# A helical minibinder against CheW

The starting design is a 74-residue minibinder that rests mainly its third and fourth helices against the chemotaxis protein CheW from Simiduia sp. 21SJ11W-1. All structures and binding changes here are computer predictions, not laboratory measurements.

Target sequence: MNSQTTPELIAVPEVHTAAQDAYTGIDFISTGDQYLTFYLGRELYGVDILNVTEIRGWDAPTRIPNAAGYMKGVVNIRGLVIPIIDLRILFGVGEPTYNATTVVVVLAIHTAQIDRTMGFVVDAVSDVLDVDAAKIKPGIHLTGTVSKSYIRGCVNSENETITLLELSQIIQLDRSG

Starting binder: MEEFMRQRREARSDGERLRVLDRMLAEMERNGDSLPQFAKNMEQVFEVLDEIGASKRLFTEVLRRFLRFLKRLQ

Predicted starting complex, target first:
């Protein structure tokens, strides 16, 4: 059955409550994609907010022996064991320090092949950005060792370049190991 | 925060849960406590969002409030 994640299934009943709409008190008209932005070093990156499930502070995870340096270990979140990946190490940007301002962004990523929940260590979260898909440009001047397959594209906001990540490629890190 | 957890357990509807959520967020914004305490409180907020099956609009609005407060801590 080819029914895993087709867009046609969006017609499946959604949770719509008047209480949720009344809580915001705002008539949302936004039609663009939204991204949670964050820092790795001095550079801004973004992930699709549809994949973000929570943000939490750094607590040292349970280490996995002999894991790659970017794999900091696992944590238990409400019964789910979640791997913690340090994006600074994975991308070769910034300095991987771990302190009270260090943030873990927890993501639920669903593809046709893989469902995974994972956490990304970042230096700091910044904002929620509304992105016009027509303004997304190819990532031309990337720093570090970031694989182009991990990059959806770049946008400019207020004189800053924000690199948007392609999560479907990042979640496949364990397939080569 | 014990009071909010009790109110959450007693809530019978999504409307009641949303009101508890709003009070939790307002208290965190007013209190200005340490980042670790703020992070623990936010775990409860995200759990409520999951329980009510929050729309993306609601999730994003809560995130914006969290991010505004977090910037003041940093």

Helix 3 runs along the CheW strand carrying Glu54, Ile55 and Arg56. Helix 4 covers a hydrophobic patch that includes CheW Ile49, Ile55 and Val125, and extends positive side chains toward CheW Asp127 and Asp130.

Each variant is made from, and compared with, the best design so far, called the parent. Target residues are marked CheW; all others belong to the binder.

## Helices 3 and 4 and their surroundings

Q: What does p.Lys56Tyr do at the start of helix 4?

A: The modelled interaction gets weaker. Lys56 lies against CheW Ile49 and Leu50 and hydrogen-bonds to the former's backbone. A rigid ring may be unable to reproduce that flexible reach, although the variant's placement is too uncertain to tell.

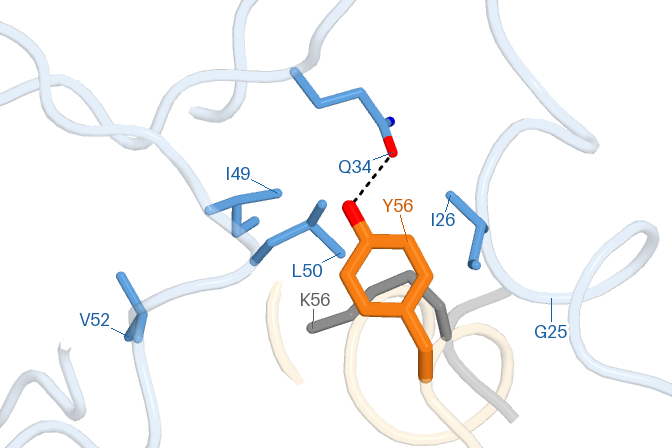
Position 56 with p.Lys56Tyr near CheW Ile49, Leu50 and Val52, showing the old side chain in gray, the new in orange and target residues in blue. Dashes in these pictures mark polar contacts in a single prediction; a bond that most other predictions lack is treated as absent in the text.

Q: How does p.Thr60His fare, one turn along?

A: It gives a poorer predicted binder, with no dependable placement. The small Thr60 sits against CheW Ile49, where an imidazole ring may be too bulky.

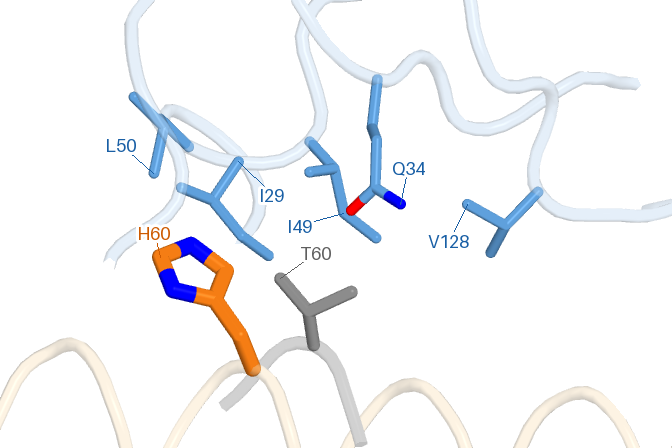
The p.Thr60His site beside CheW Ile49, Leu50 and Val128.

Q: And p.Glu47Asn in helix 3?

A: The mutation is computed to be unfavorable. Glu47 touches CheW Arg78, and a shorter, neutral side chain plausibly suits that positive neighbour less. Where Asn47 would sit is unclear.

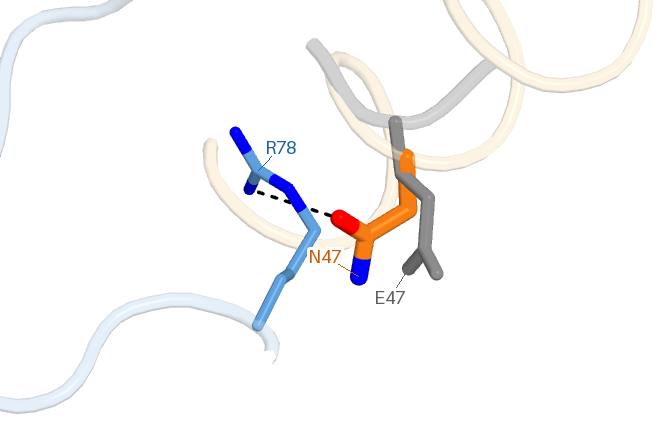
The p.Glu47Asn site with CheW Arg78.

Q: What follows from p.Leu67Tyr in helix 4?

A: The modelled interface deteriorates, and its arrangement becomes uncertain. Leu67 nestles against CheW Val125 and Asp127, a spot that may not accommodate a larger, polar-tipped ring.

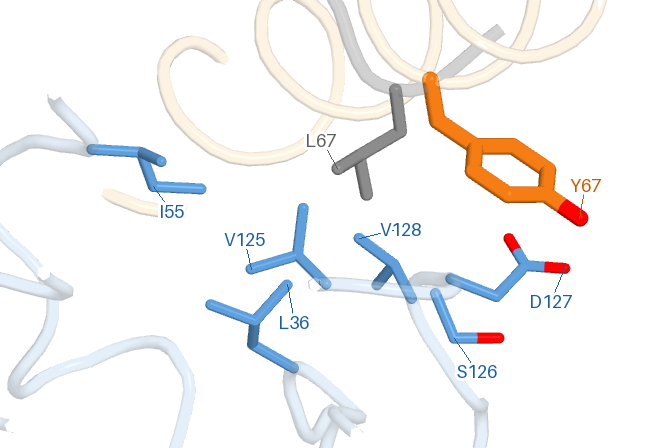
The p.Leu67Tyr variant overlaid on the parent's pose, near CheW Leu36, Val125 and Asp127.

Q: What about combining p.Gly15Leu in helix 2, p.Ile52Gln in helix 3, and p.Arg57Gly and p.Leu67Trp in helix 4?

A: This is a poorer predicted binder that cannot be placed reliably. In the parent, Gly15 has no regular partner, the Ile52 backbone bonds to CheW Gln20, and Arg57 meets CheW Phe28. Another large ring at 67 could be responsible, as could a helix-loosening glycine at 57.

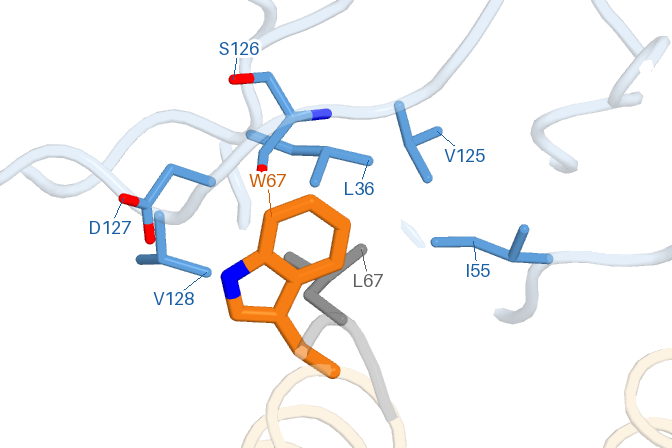
The p.Leu67Trp site overlaid on the parent's pose, near CheW Ile55, Val125 and Asp127.

Q: How does the loop mutation p.Ala54Glu perform with p.Arg57Leu, p.Arg65Phe and p.Phe66Tyr in helix 4?

A: The set is computed to be unfavorable, and its contacts are unresolved. Ala54 and Arg65 only graze CheW Gln20 and Tyr23, respectively, while Phe66 rests on CheW Ile55. Adding a hydroxyl at that hydrophobic contact is one possible cost among several.

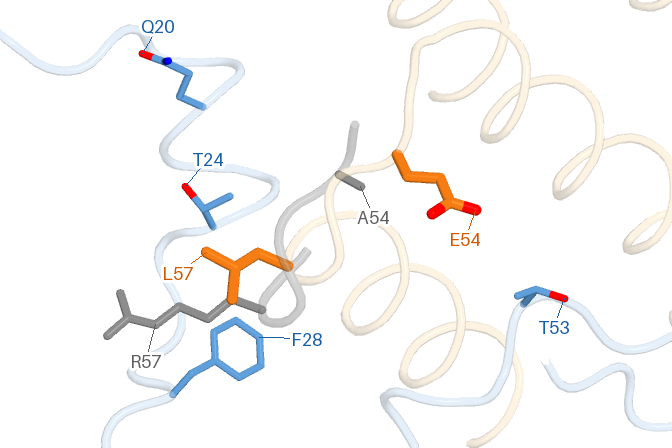
The p.Arg57Leu and p.Ala54Glu sites with CheW Gln20, Thr24 and Phe28.

Q: What does p.Arg57Leu do alone?

A: Predicted binding is about the same, and the parent stays. Leu57 gives up the contact with CheW Phe28 without finding another, so that contact appears dispensable. The previous result therefore probably involves the other mutations.

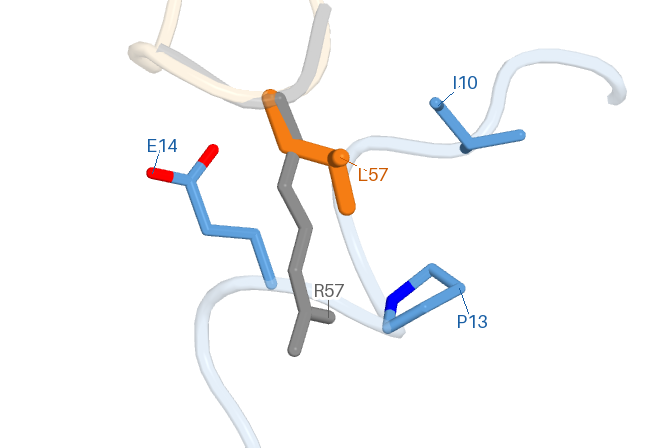
The p.Arg57Leu site, with the parent overlaid on the new pose, near CheW Ile10, Pro13 and Glu14.

Q: What happens with p.Asp22Asn in helix 2, p.Phe46Leu in helix 3, and p.Leu63Val and p.Lys71Glu in helix 4?

A: The modelled interaction weakens, leaving no clear binding arrangement. Asp22 originally touches CheW Tyr23, Phe46 and Leu63 both cover CheW Ile55, and Lys71 forms a salt bridge with CheW Asp127. Smaller hydrophobic side chains and a reversed charge could each contribute.

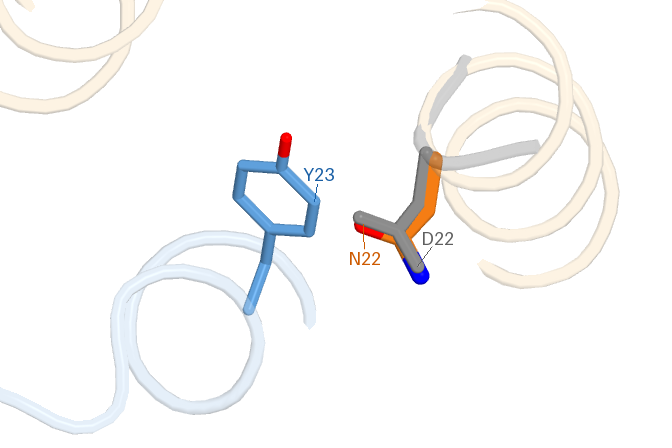
The p.Asp22Asn site overlaid on the parent's pose, beside CheW Tyr23.

## Helix 3 and the neighbouring helices

Q: What is the effect of p.Ala39Phe, early in helix 3?

A: The modelled interaction gets much stronger, and this variant becomes the parent. Ala39 just brushes CheW Gly57, whereas Phe39 lies across CheW Arg56, Gly57 and Val103. Glycine has no side chain, so the ring probably fills an open space above it. The binder also shifts, and Asp50 gains a salt bridge with CheW Arg78.

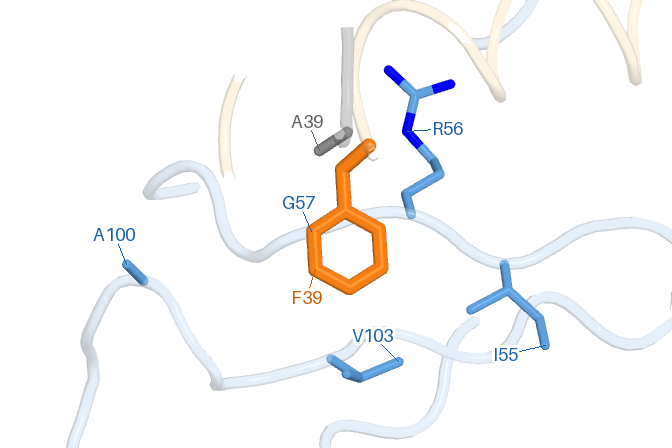
The p.Ala39Phe site with CheW Arg56, Gly57 and Val103.

Q: How do p.Gly15Asn in helix 2, p.Glu47Asp in helix 3, and p.Leu58Ser and p.Glu61Ile in helix 4 compare?

A: Together they make a poorer predicted binder. The pose moves and Asp47 forms a salt bridge with CheW Arg78, but Ser58 loses leucine's contacts with CheW Tyr23 and Thr24. Positions 15 and 61 have no lasting contact before or after. The lost hydrophobic coverage may outweigh the new charge pair.

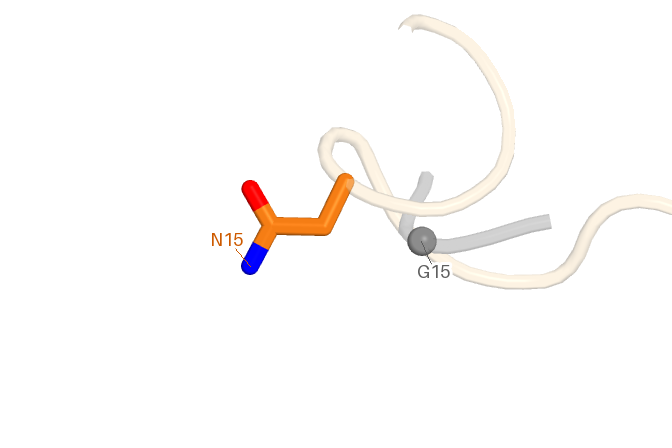
The p.Gly15Asn site, with the parent overlaid on the new pose and no CheW residue near enough to draw.

Q: Does p.Arg19His in helix 2 make a difference?

A: The modelled interface is essentially unchanged, and the mutation is not kept. Neither side chain consistently reaches CheW.

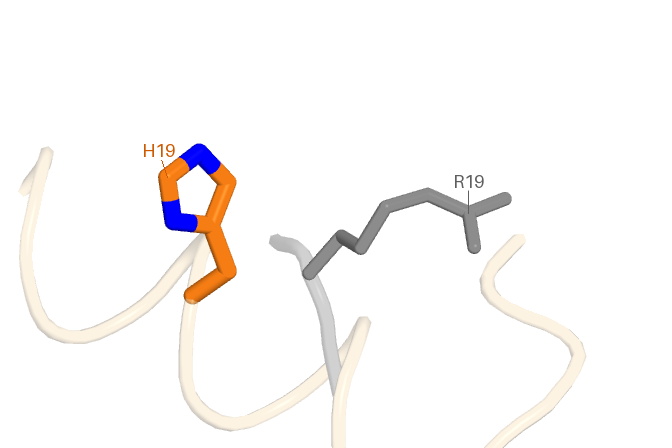
The p.Arg19His site, with the parent overlaid on the new pose and no CheW residue in drawing range.

## The later turns of helix 4

Q: What does p.Lys71Tyr do?

A: The modelled interface deteriorates sharply. The salt bridge to CheW Asp127 disappears, and the neutral tyrosine finds no stable partner. Leu67 reaches CheW Leu36 in the shifted pose, apparently too little to replace the charge pair.

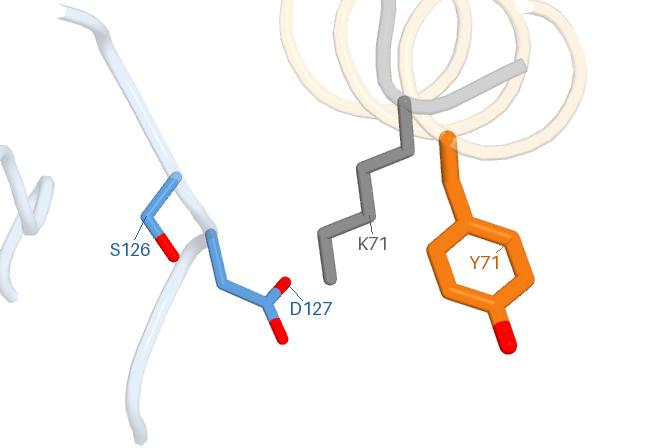
The p.Lys71Tyr site with CheW Ser126 and Asp127.

Q: And p.Arg64Phe, two turns earlier?

A: It is computed to be strongly unfavorable. Phe64 still touches CheW Val128 but cannot keep arginine's salt bridge to CheW Asp130. As the binder moves, Leu67 gains CheW Leu36, while Thr60 leaves CheW Ile49 and Leu63 leaves CheW Val128. The cost may thus reflect disturbed packing as well as lost charge.

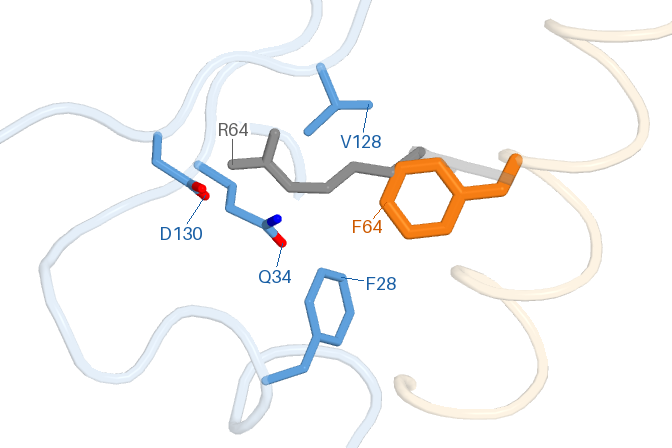
The p.Arg64Phe site with CheW Val128 and Asp130.

## Along the CheW strands and adjoining loops

Q: What comes of p.Val20Ile and p.Leu21His in helix 2 with p.Gln44Arg and p.Phe46His in helix 3?

A: The modelled interface improves greatly, and all four mutations pass into the new parent. Of these positions, only 46 steadily contacts the target. Phenylalanine leans on CheW Glu54 and Ile55; histidine keeps the first contact and hydrogen-bonds to the backbone of the second.

The binder resettles, bringing Phe39 onto CheW Ile55, Phe59 onto CheW Glu54 and Lys71 against CheW Asp127, while Leu63 leaves CheW Ile49 and Val128. A polar ring plausibly suits exposed strand backbone, but no single mutation can be credited.

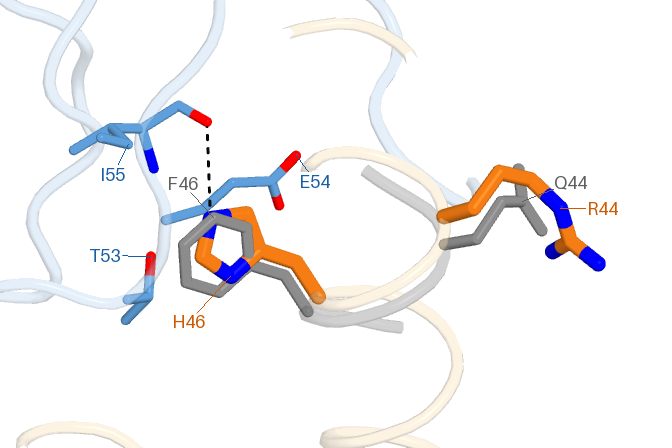
The p.Phe46His and p.Gln44Arg sites with CheW Thr53, Glu54 and Ile55.

Q: What about p.Asp50Gln in helix 3, p.Ser55Val in the loop, and p.Leu67Tyr and p.Lys71Arg in helix 4?

A: The result is a far poorer predicted binder, with no trustworthy placement. Ser55 has no regular contact to lose, but Gln50 removes the charge paired with CheW Arg78. Tyr67 may again crowd CheW Val125 to Asp127, and Arg71, though still positive, has a different shape from lysine. Their effects cannot be separated.

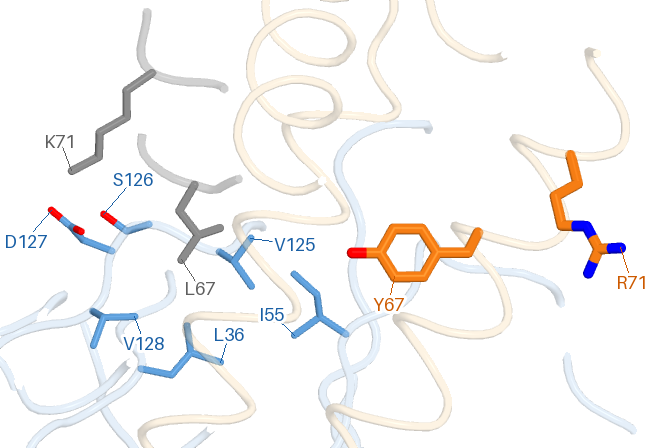
The p.Leu67Tyr and p.Lys71Arg sites overlaid on the parent's pose, near CheW Val125, Ser126 and Asp127.

Q: What if the reversion p.His46Phe accompanies p.Phe4Tyr in helix 1, p.Arg17Lys in helix 2 and p.Arg68His in helix 4?

A: The modelled interaction holds roughly level, and the parent is retained. Phe46 trades the backbone bond for packing against CheW Ile55. Positions 4 and 17 stay out of the interface, and 68 loses a faint touch on CheW Asp127.

Lys71 gains a bond to the CheW Ser126 backbone, while some nearby packing and the salt bridge from Arg64 to CheW Asp130 are lost. Neither that bridge nor His46 seems essential in this setting, so the contacts leave the earlier gain partly unexplained.

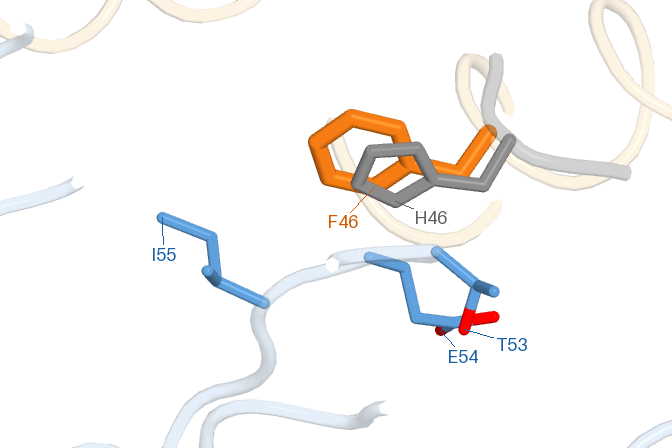
The p.His46Phe site with CheW Thr53, Glu54 and Ile55.

Q: How do p.Asp14Lys in helix 2, p.Leu35Lys and p.Lys40Ala in helix 3, and p.Arg57Gln in helix 4 fare?

A: The modelled interaction gets much weaker. Salt bridges from Lys40 to CheW Asp59 and from Arg57 to CheW Asp27 vanish, position 35 slides from CheW Thr101 to Ala100, and position 14 remains unengaged. Met42 and His46 settle against CheW Ile55 as Phe39 leaves it, and Pro36 loses CheW Ala100. The missing charge pairs are plausible causes, although Arg57 is replaceable in the starting design, where it has no salt bridge.

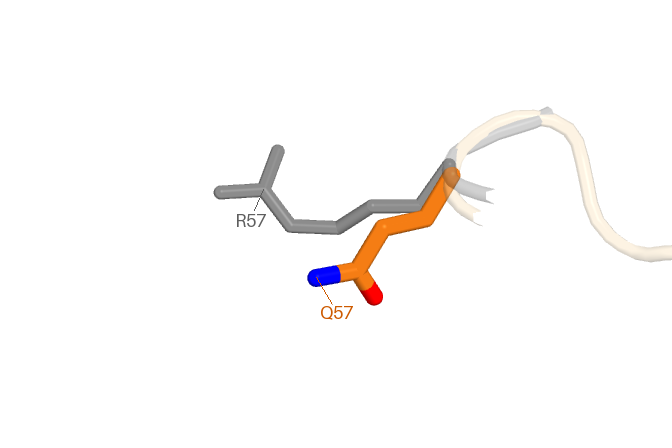
The p.Arg57Gln site, with the parent overlaid on the new pose and no CheW residue close enough to show.

Q: What does p.Lys71Ile do in helix 4?

A: It is computed to be highly unfavorable. Ile71 still touches CheW Ser126 but loses CheW Asp127. The binder shifts, breaking Lys40's salt bridge and the hydrogen bonds from His46 and Lys56 to the backbone of CheW Ile55 and Ile49, respectively. As with tyrosine, removing the charge seems to release an anchor.

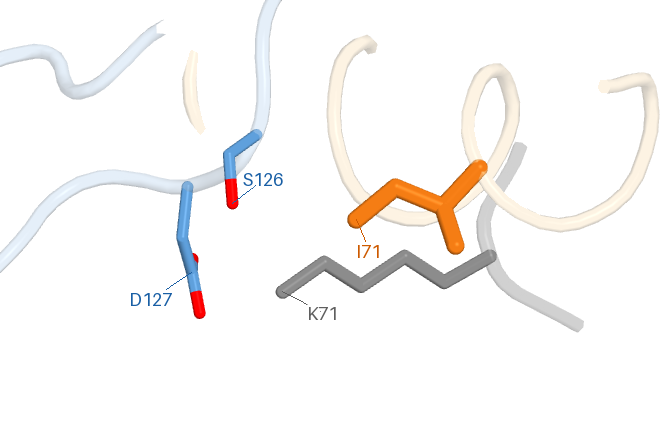
The p.Lys71Ile site with CheW Ser126 and Asp127.

## The whole interface

The best design carries p.Val20Ile, p.Leu21His, p.Ala39Phe, p.Gln44Arg and p.Phe46His. It is a far better predicted binder than the start, with a confidently modelled interface.

Final binder: MEEFMRQRREARSDGERLRIHDRMLAEMERNGDSLPQFFKNMERVHEVLDEIGASKRLFTEVLRRFLRFLKRLQ

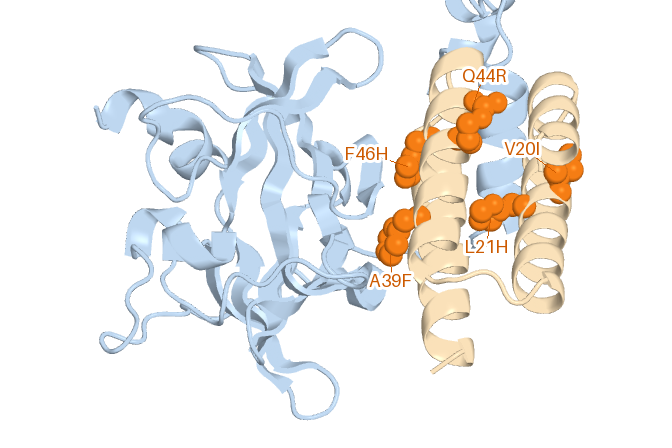
The final complex, with CheW in pale blue, the binder in pale orange and side chains that differ from the start as orange spheres.

The predictions favor a hydrophobic centre bordered by complementary charges. Single mutations most clearly support phenylalanine at 39 over CheW Gly57 and Val103, lysine at 71 beside CheW Asp127, and arginine at 64 near CheW Val128 and Asp130. They also support keeping the flexible Lys56 and small Thr60 by CheW Ile49, Leu67 by CheW Val125, and the acidic Glu47 by CheW Arg78.

Less directly, they favor histidine or phenylalanine at 46, hydrophobic Leu63 and Phe66 around CheW Ile55, and the salt bridges made by Lys40, Asp50 and Arg57. They argue against the bulky rings tried at 56, 60, 64 and 67, and against removing the positive charge at 71.